# Mutating a minibinder against a bacterial thioesterase

The target is a bacterial thioesterase, a type of enzyme that hydrolyses thioester bonds. The site on it is an exposed beta-strand edge, flanked by a helix and several loops.

Target sequence: MDTGTAQMKIDYSKIVKKEFDFIRSINSRWRDMDVIGHINNETLLSYFEDVRVKYFSSLGFNINSSNVSKSVILAGMKIDYLLQANYPDNYEVGCRIIRVGNKSFDLLSVIFKEGSDRPVVGGVFSIVCFDYIEQKTILVPNNVRGYLNPL

Starting minibinder, 68 residues long: DDDDDDDDAGGVVVTATAVAKFPFKGPDGEELVREFRIEVNISYDDPDAERLAEQAVRTALRHYRRFL

The predicted pose of the binder on its target:
């Protein structure tokens, strides 16, 4: 079992949008809907990914999957589906670094209903800083450490 | 009592977890392994919640190769 930090339960009642240093809007599409009328959980994972990629690029990581040196590996995730998402609806996805280690950090990302602090889905993503050319873990860049905003 | 929240896992209905290992080749051609860990929790009532949680885990595993 982990050292305790990775097992911490997120109290989503205390999560507010203004604490996220990176937020992007996502508009749901008719094709995102399952046969019951809800946005399927697979699509919600893609919303996280779309925004996460932009966030990491904004931090200076190389997101190209080949022959890149300053990059990341997704080493795990804990996803909490709190409410069913519906079509048509719009969402805002926030990203926030909540833990920084030597060579890894944890990203909290939350999908909010647009115009609201009401979380629909939350996720903690375990990120390892990695050099794909050398196939080795690397230290978390100093500028990234400056974005740490713990819970 | 219907409102007893102290006994639950924060309203979680279903949990699904997996740990998977994905092989890849290192720069010298050696066989290396990356580990991926996932936990999915669903907190809303749905008669298919167990299937949806398992599907979310499978989806996440399918996307792992995208290193993000």
């Amino acid at each position: 079992m982990d050292t305790g930090t990775a097992q911490m339960k997120i109290d989503y009642s205390k999560i507010v949008k203004k604490e996220f240093d990176f937020i992007r809007s996502i508009n749901s599409r008719w094709r995102d809907m399952d046969v019951i009328g809800h946005i399927n959980n697979e699509t919600l994972l893609s919303y996280f990914e779309d925004v996460r990629v932009k966030y990491f690029s904004s931090l200076g990581f190389n997101i190209n999957s080949s022959n890149v040196s300053k990059s990341v590996i997704l080493a795990g995730m804990k996803i909490d589906y709190l409410l069913q998402a519906n079509y048509p609806d719009n969402y805002e996805v926030g990203c926030r670094i909540i833990r920084v280690g030597n060579k890894s950090f944890d990203l909290l990302s939350v999908i909010f209903k647009e115009g609201s602090d009401r979380p629909v889905v939350g996720g903690v993503f375990s990120i390892v800083c990695f050099d794909y050319i050398e196939q080795k873990t690397i230290l978390v860049p100093n500028n990234v450490r400056g974005y740490l905003n713990p819970l | 009592d219907d409102d007893d929240d102290d006994d639950d896992a924060g309203g979680v209905v279903v949990t699904a977890t997996a740990v998977a290992k994905f092989p890849f080749k290192g720069p010298d051609g050696e066989e290396l392994v990356r580990e991926f860990r996932i936990e999915v929790n669903i907190s809303y009532d749905d008669p298919d919640a167990e299937r949806l949680a398992e599907q979310a885990v499978r989806t996440a595993l399918r996307h792992y190769r995208r290193f993000l």

At the start, the binder's second strand pairs with the target's edge through backbone hydrogen bonds to target Ala75, Met77, Ile79 and Tyr81. The binder's second helix rests against target Glu42 and Leu45, then runs into a C-terminal tail.

All structures and effects on binding here are computed from a model's assessment of the interface, and none is measured. Each design is built on the best so far, called the reference, and compared with it.

## A56L and F67G

After the A56L and F67G mutations, does predicted binding go down? No, it stays level. In the binder's helix, Ala56 touches target Tyr81, and the larger leucine also reaches target Asn41, Glu42 and Leu45. In the tail, Phe67 only grazes the target, as does glycine. The added packing brings the pair no net gain, so the starting design remains the reference.

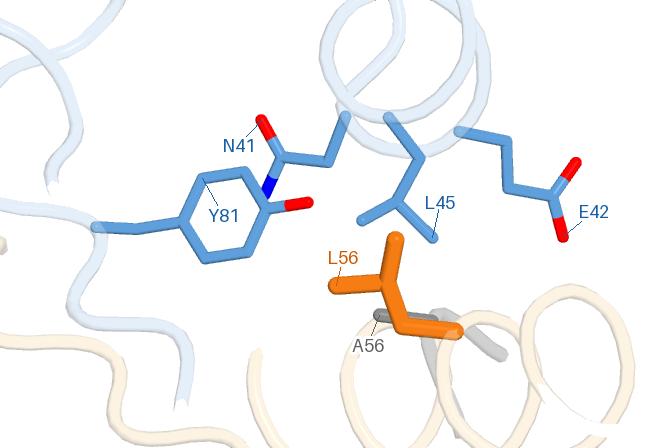
A56L beside target Asn41, Glu42, Leu45 and Tyr81, with the old side chain gray, the new one orange and target residues blue. Each close-up shows one of several predicted models, with close polar atoms joined by dashes; only those that persist from model to model count as bonds in the text.

## F67M and L68F

Do F67M and L68F impair predicted binding? No, it is left intact. These loosely placed tail positions move closer to the target: Met67 makes a backbone hydrogen bond with target Leu74, and Phe68 settles against target Ile63 and Val72. The closer fit yields no advantage, and neither mutation is kept.

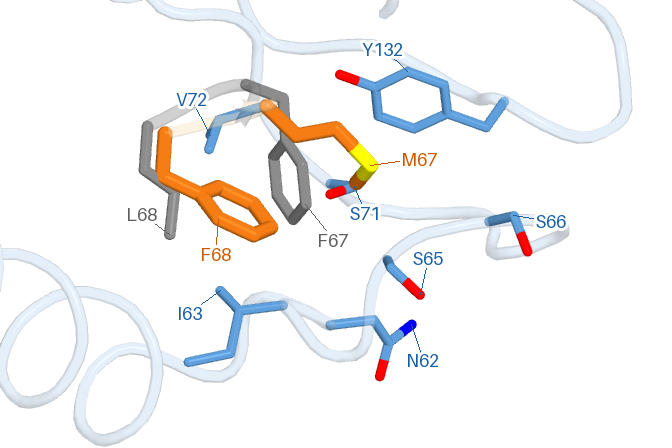
F67M and L68F near target Ile63, Val72 and Tyr132.

## Q55R and L68V

Is the Q55R and L68V design an improvement over the reference? Yes, it is predicted to bind better. Binder Gln55 hardly reaches target Glu42, whereas the longer, positively charged arginine forms a salt bridge with it. Binder position 68 stays marginal as either leucine or valine. The charge pair is the likelier cause, though the mutations are not tested separately. Both carry forward into the new reference.

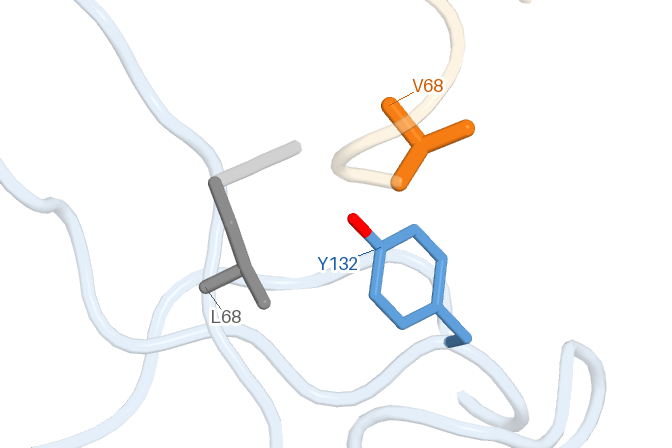
L68V near target Tyr132, with the old binder laid onto the new pose.

## F24Q and Y64W

Does the F24Q and Y64W design retain, exceed or fall short of the reference's predicted binding? It retains it. Binder position 24 trades a glancing contact with target Gln135 for one with target Phe130. Binder Tyr64 only skims target Ile73 and Leu74 in this reference, and tryptophan sits just as loosely. The reference stays.

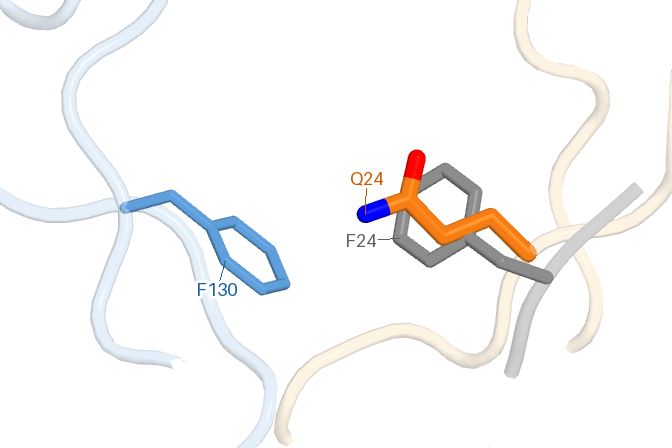
F24Q near target Phe130, with the old binder laid onto the new pose.

## E39W and Y44F

Does predicted binding drop after E39W and Y44F? Yes, it drops sharply. Binder Trp39 preserves glutamate's strand pairing and contact with target Lys78, and also touches target Gln7, but it offers the lysine no negative charge. Binder Phe44 still lies against target Tyr81, Leu83 and Gln84, yet lacks the hydroxyl that bonded to target Asn41. The salt bridge from binder Arg55 also disappears. Any of these polar losses could contribute.

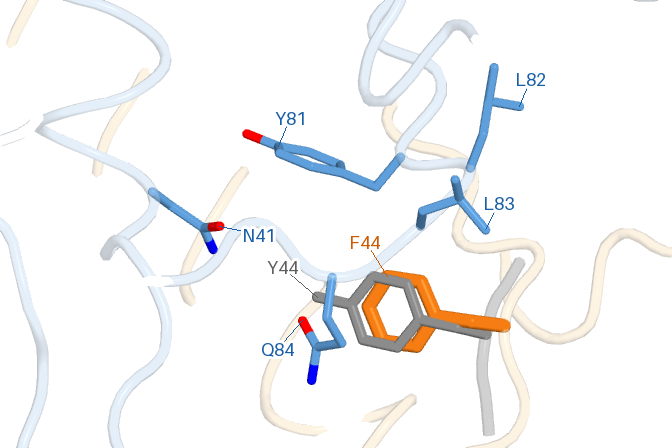
Y44F among target Asn41, Tyr81, Leu83 and Gln84.

## E39P and R55Y

Do E39P and R55Y impair modelled binding? Yes, severely. The binder can no longer be placed reliably, so its new contacts are unknown. Proline lacks the backbone NH that binder Glu39 contributes to pairing with the target strand at Met77 and Ile79, and tyrosine cannot replace arginine's salt bridge to target Glu42. Both are plausible causes.

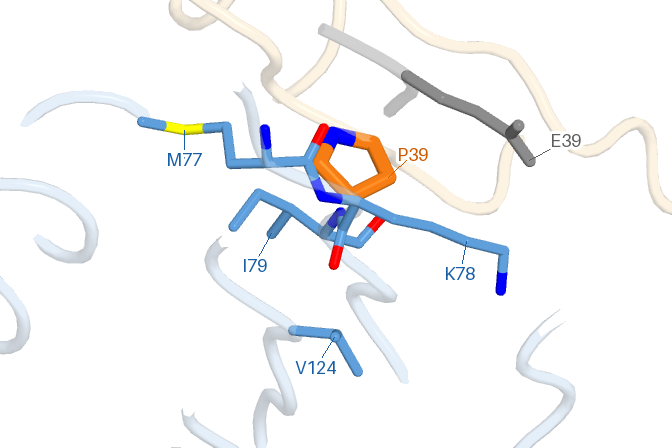
E39P laid onto the earlier design's pose, beside target Met77, Lys78 and Ile79.

## E30R and R34V

Do E30R and R34V improve on the reference? Yes, predicted binding improves. Binder Glu30 has no stable partner, while Arg30 hydrogen-bonds through its backbone to target Gln135. Binder Val34 keeps arginine's contact with target Ile73, using a compact, nonpolar side chain well suited to strands. Binder Leu32 now meets target Phe130, although binder Ala60 leaves target Met77. Together the mutations may seat this end of the strand better, and both join the reference.

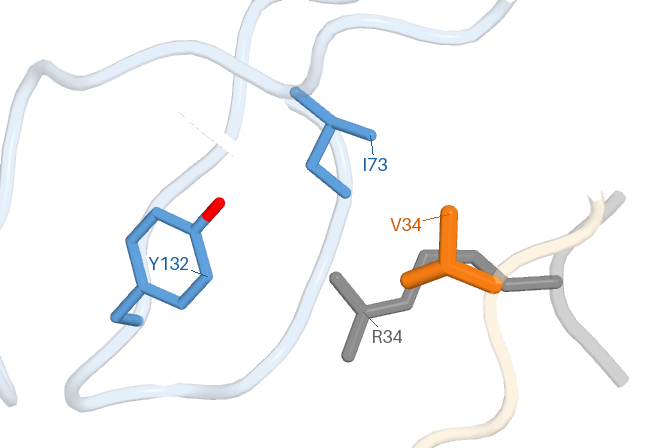
R34V beside target Ile73 and Tyr132.

## G26L and Y64A

With G26L and Y64A, does predicted binding match, exceed or fall short of the reference? It falls short. Binder Leu26 reaches target Gln135 better than glycine does. However, binder Tyr64 in this reference rests on target Leu74 and hydrogen-bonds to its backbone, and alanine does neither. Binder Arg66 also lets go of target Leu74 and Tyr132, suggesting a loosened tail, and binder Arg30 loses its hydrogen bond.

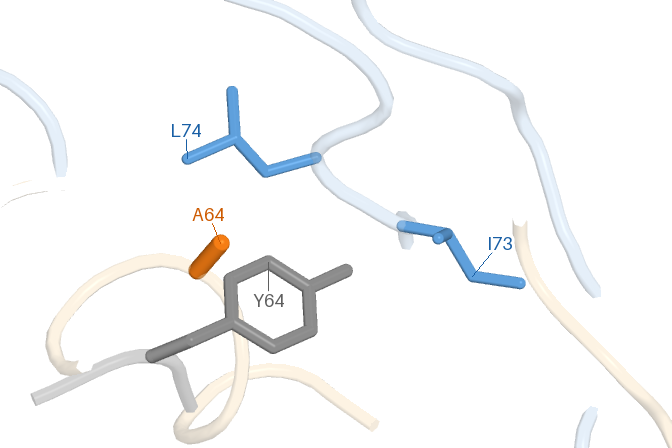
Y64A beside target Ile73 and Leu74.

## F24V and Y44N

After F24V and Y44N, does computed binding go down? Yes, a long way. Binder Val24 gains a contact with target Tyr132 that phenylalanine lacked. But the small Asn44 gives up tyrosine's hydrogen bond to target Asn41 and most of its packing against target Tyr81, Leu83 and Gln84. The salt bridge to target Glu42 passes from binder Arg55 to Arg62. Losing Tyr44 again accompanies a large decline, making it the leading suspect.

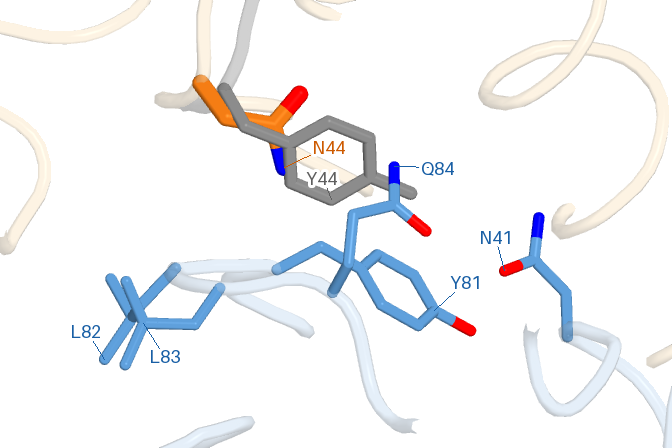
Y44N among target Asn41, Tyr81, Leu83 and Gln84.

## L52R and F67G

Do L52R and F67G weaken predicted binding? No, it holds. Binder Arg52 forms a salt bridge with target Asp34, where leucine only brushed target Asn41. Meanwhile, Gly67 surrenders the packing that binder Phe67 now makes with target Ile63, Asn64, Ser65 and Tyr132. A gain and a loss may cancel, or neither may matter much. The reference is unchanged.

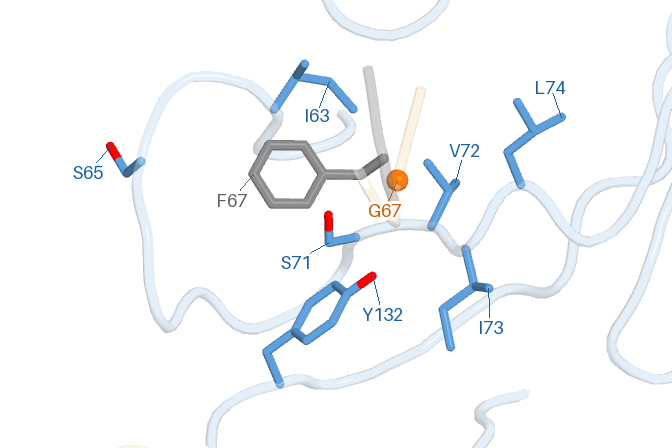
F67G near target Ile63, Ser65, Leu74 and Tyr132.

## V40Y and N41Y

Is the V40Y and N41Y design an improvement in predicted binding? No, it is a large step backward. In the reference, binder Val40 touches target Tyr81, while binder Asn41 pairs with the target strand and hydrogen-bonds to target Asp80. The adjacent tyrosines may be too bulky for this stretch, but no trustworthy pose emerges to confirm that.

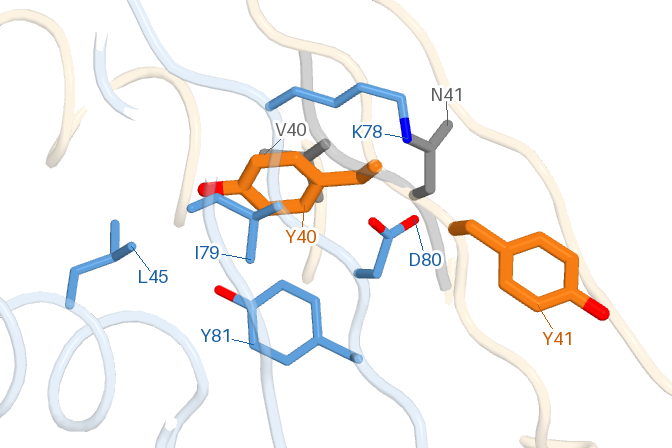
V40Y and N41Y near target Ile79, Asp80 and Tyr81.

## F67D and V68H

Does the F67D and V68H design retain, exceed or fall short of the reference's modelled binding? It falls short. Binder Asp67 replaces a well-packed ring with a negative charge close to target Glu49, and binder His68 loses valine's contact with target Val53. The pose shifts, and binder Arg30 and Arg66 lose their holds. Since a design with Gly67 holds level, repulsion or the change at position 68 seems likelier to blame than the missing ring alone.

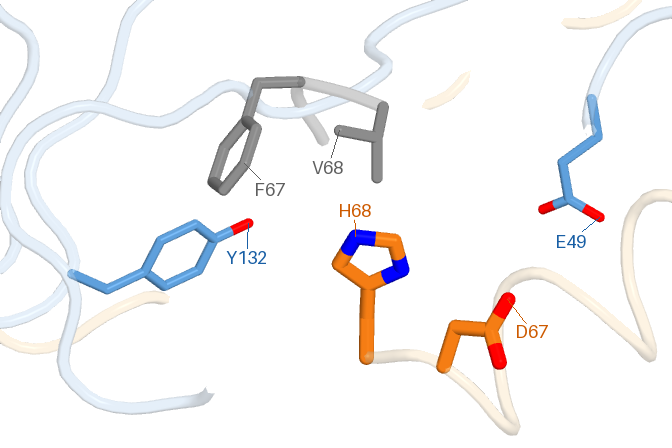
F67D and V68H near target Glu49 and Tyr132, with the old binder laid onto the new pose.

## L32S and R55K

Following L32S and R55K, does predicted binding fall? Yes, steeply. Binder Lys55 maintains arginine's packing and salt bridge with target Glu42. The small, polar Ser32, however, loses leucine's contact with target Phe130, and binder Arg30, Val34 and Tyr64 lose interactions too. This points toward Leu32 as a hydrophobic anchor, without clearing the lysine.

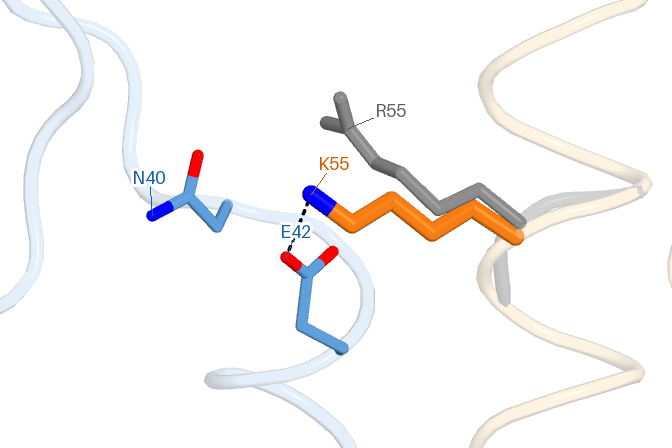
R55K beside target Asn40 and Glu42.

## R37I and E39S

Do R37I and E39S impair computed binding? Yes, they do. Both binder positions keep their backbone hydrogen bonds, and Ser39 still touches target Lys78, so local contacts do not explain the result. Removing the negative charge near that lysine may matter, as may the contacts lost farther away by binder Arg30, Leu32 and Arg66.

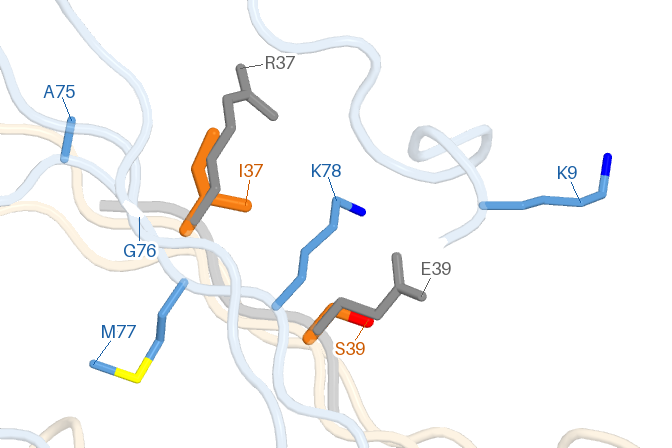
R37I and E39S along target Ala75, Gly76, Met77 and Lys78.

## N41V and Y64V

Is the N41V and Y64V design expected to bind better than the reference? No, far worse. Binder Val41 preserves the strand pairing but puts a nonpolar group against target Asp80, where asparagine offered a hydrogen bond. Binder Val64 loses tyrosine's grip on target Leu74. The pose shifts, and binder Arg30 and Arg66 lose their hydrogen bonds. Either mutation could be responsible.

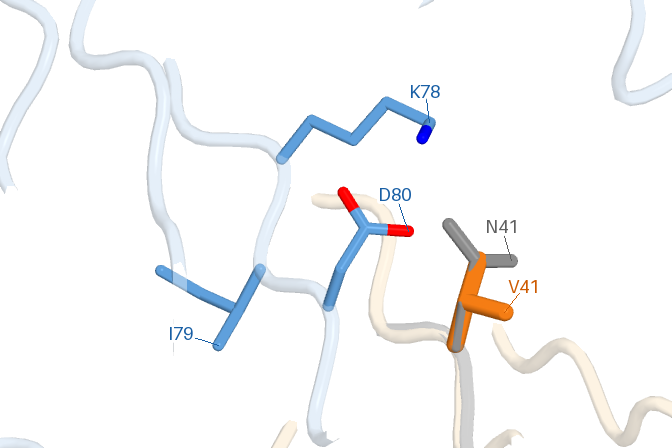
N41V beside target Lys78, Ile79 and Asp80.

## P27E and E39P

With P27E and E39P, does predicted binding match, exceed or trail the reference? It trails by a wide margin, and the binder's placement becomes uncertain. Binder Pro27 sits only at the fringe of the reference interface, whereas Glu39 is central to the paired strand. The same outcome in both Pro39 designs suggests that proline disrupts the pairing.

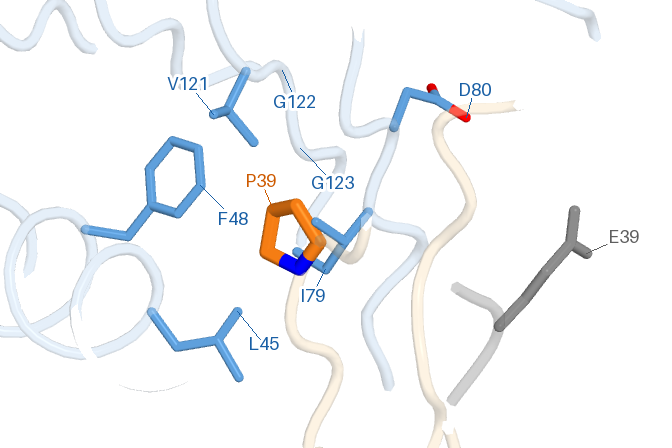
E39P laid onto the earlier design's pose, with target Leu45, Phe48, Ile79 and Asp80.

## Y64R and F67H

After Y64R and F67H, does modelled binding go down? Yes, it goes down. Binder Arg64 keeps the hydrogen bond to target Leu74 but loses tyrosine's packing. Binder His67 still touches target Tyr132 and pairs with the target Leu74 backbone in place of binder Arg66, yet leaves the target loop from Ile63 to Ser65. These more polar residues probably cover this largely hydrophobic patch less well.

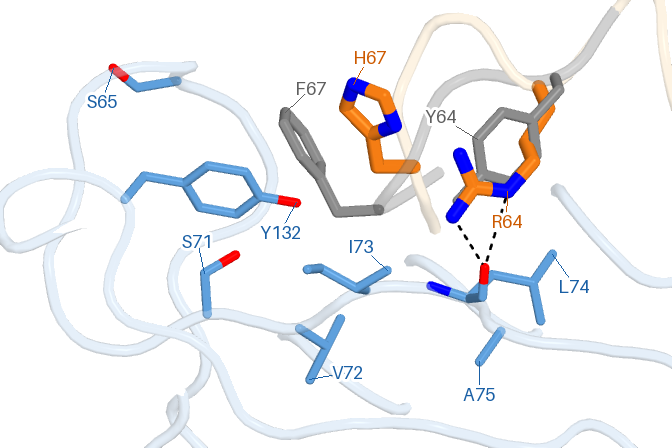
Y64R and F67H near target Ser65, Ile73, Leu74 and Tyr132.

## E35M and D46T

Do E35M and D46T harm predicted binding? No, it is left intact. Binder position 35 only grazes target Ala75 with either side chain. Binder Thr46 loses aspartate's hydrogen bond to target Gln84, while binder Arg30 bonds more extensively to target Gln135. The lost bond appears dispensable or compensated, and the reference stays.

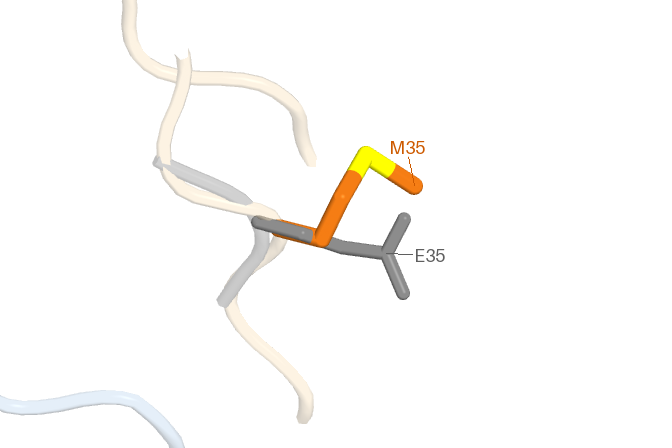
E35M, with no target residue close enough to be drawn.

## R37F and F67L

Is the R37F and F67L design an improvement over the reference? No, its predicted binding is on par. Binder Phe37 keeps arginine's backbone bonds to target Ala75 and Met77 and adds contact with target Lys78. Binder Leu67 covers less than phenylalanine but stays against target Tyr132. Both positions seem to accept these hydrophobic replacements, though neither is carried forward.

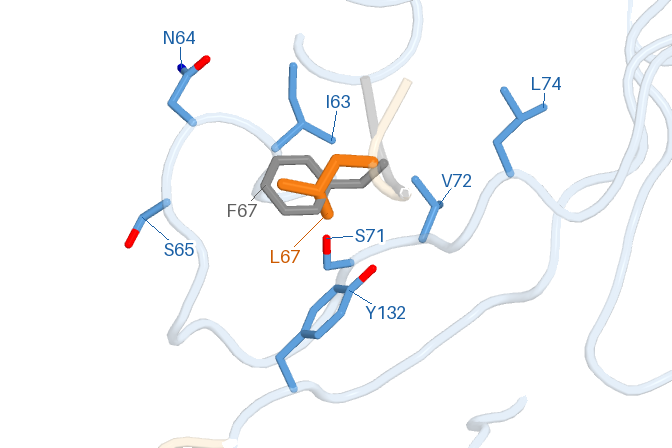
F67L near target Ile63, Asn64, Ser65 and Tyr132.

## What this target wants from a binder

The best design carries E30R, R34V, Q55R and L68V. It is predicted to bind far better than the start, with a confidently modelled interface.

Final sequence: DDDDDDDDAGGVVVTATAVAKFPFKGPDGRELVVEFRIEVNISYDDPDAERLAERAVRTALRHYRRFV

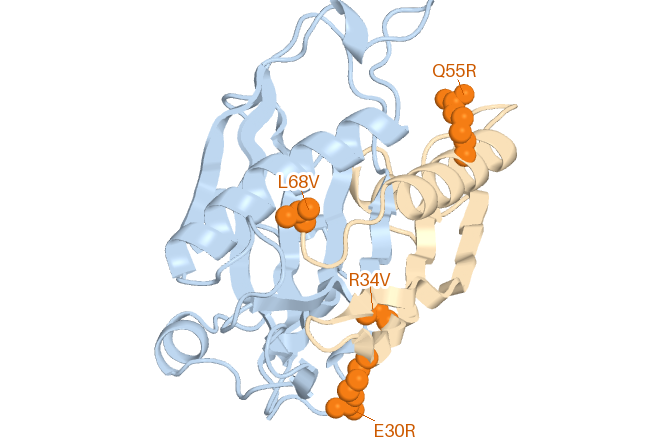
The final complex, with the target pale blue, the binder pale orange and side chains that differ from the start as orange spheres.

Because the mutations come in pairs, preferences at single positions are inferences. Above all, the predictions favor an unbroken binder strand, with positions 37, 39, 41 and 43 pairing along target Ala75 to Tyr81, and binder Phe36, Ile38, Val40 and Ile42 supplying hydrophobic packing. Around this core they favor matched polar groups: binder Glu39 beside target Lys78, binder Asn41 bonded to target Asp80, and binder Arg55 paired with target Glu42. Binder Tyr44 offers both a ring for target Tyr81 and Leu83 and a hydroxyl for target Asn41.

At the other end of the site, the predictions favor nonpolar Leu32 and Val34 on the binder against target Phe130 and Ile73, with binder Arg30 by target Gln135. In the binder's tail, position 64 does best with a large aromatic near target Leu74, while position 67 is more forgiving.

The changes to avoid in the binder, by these predictions, are proline in the paired strand, bulky rings at 40 and 41 together, a small polar residue at 32, replacement of Tyr44, and negative charge near target Glu49. Extra contacts alone, such as those from binder Leu56 or Phe68, are no guarantee of better predicted binding.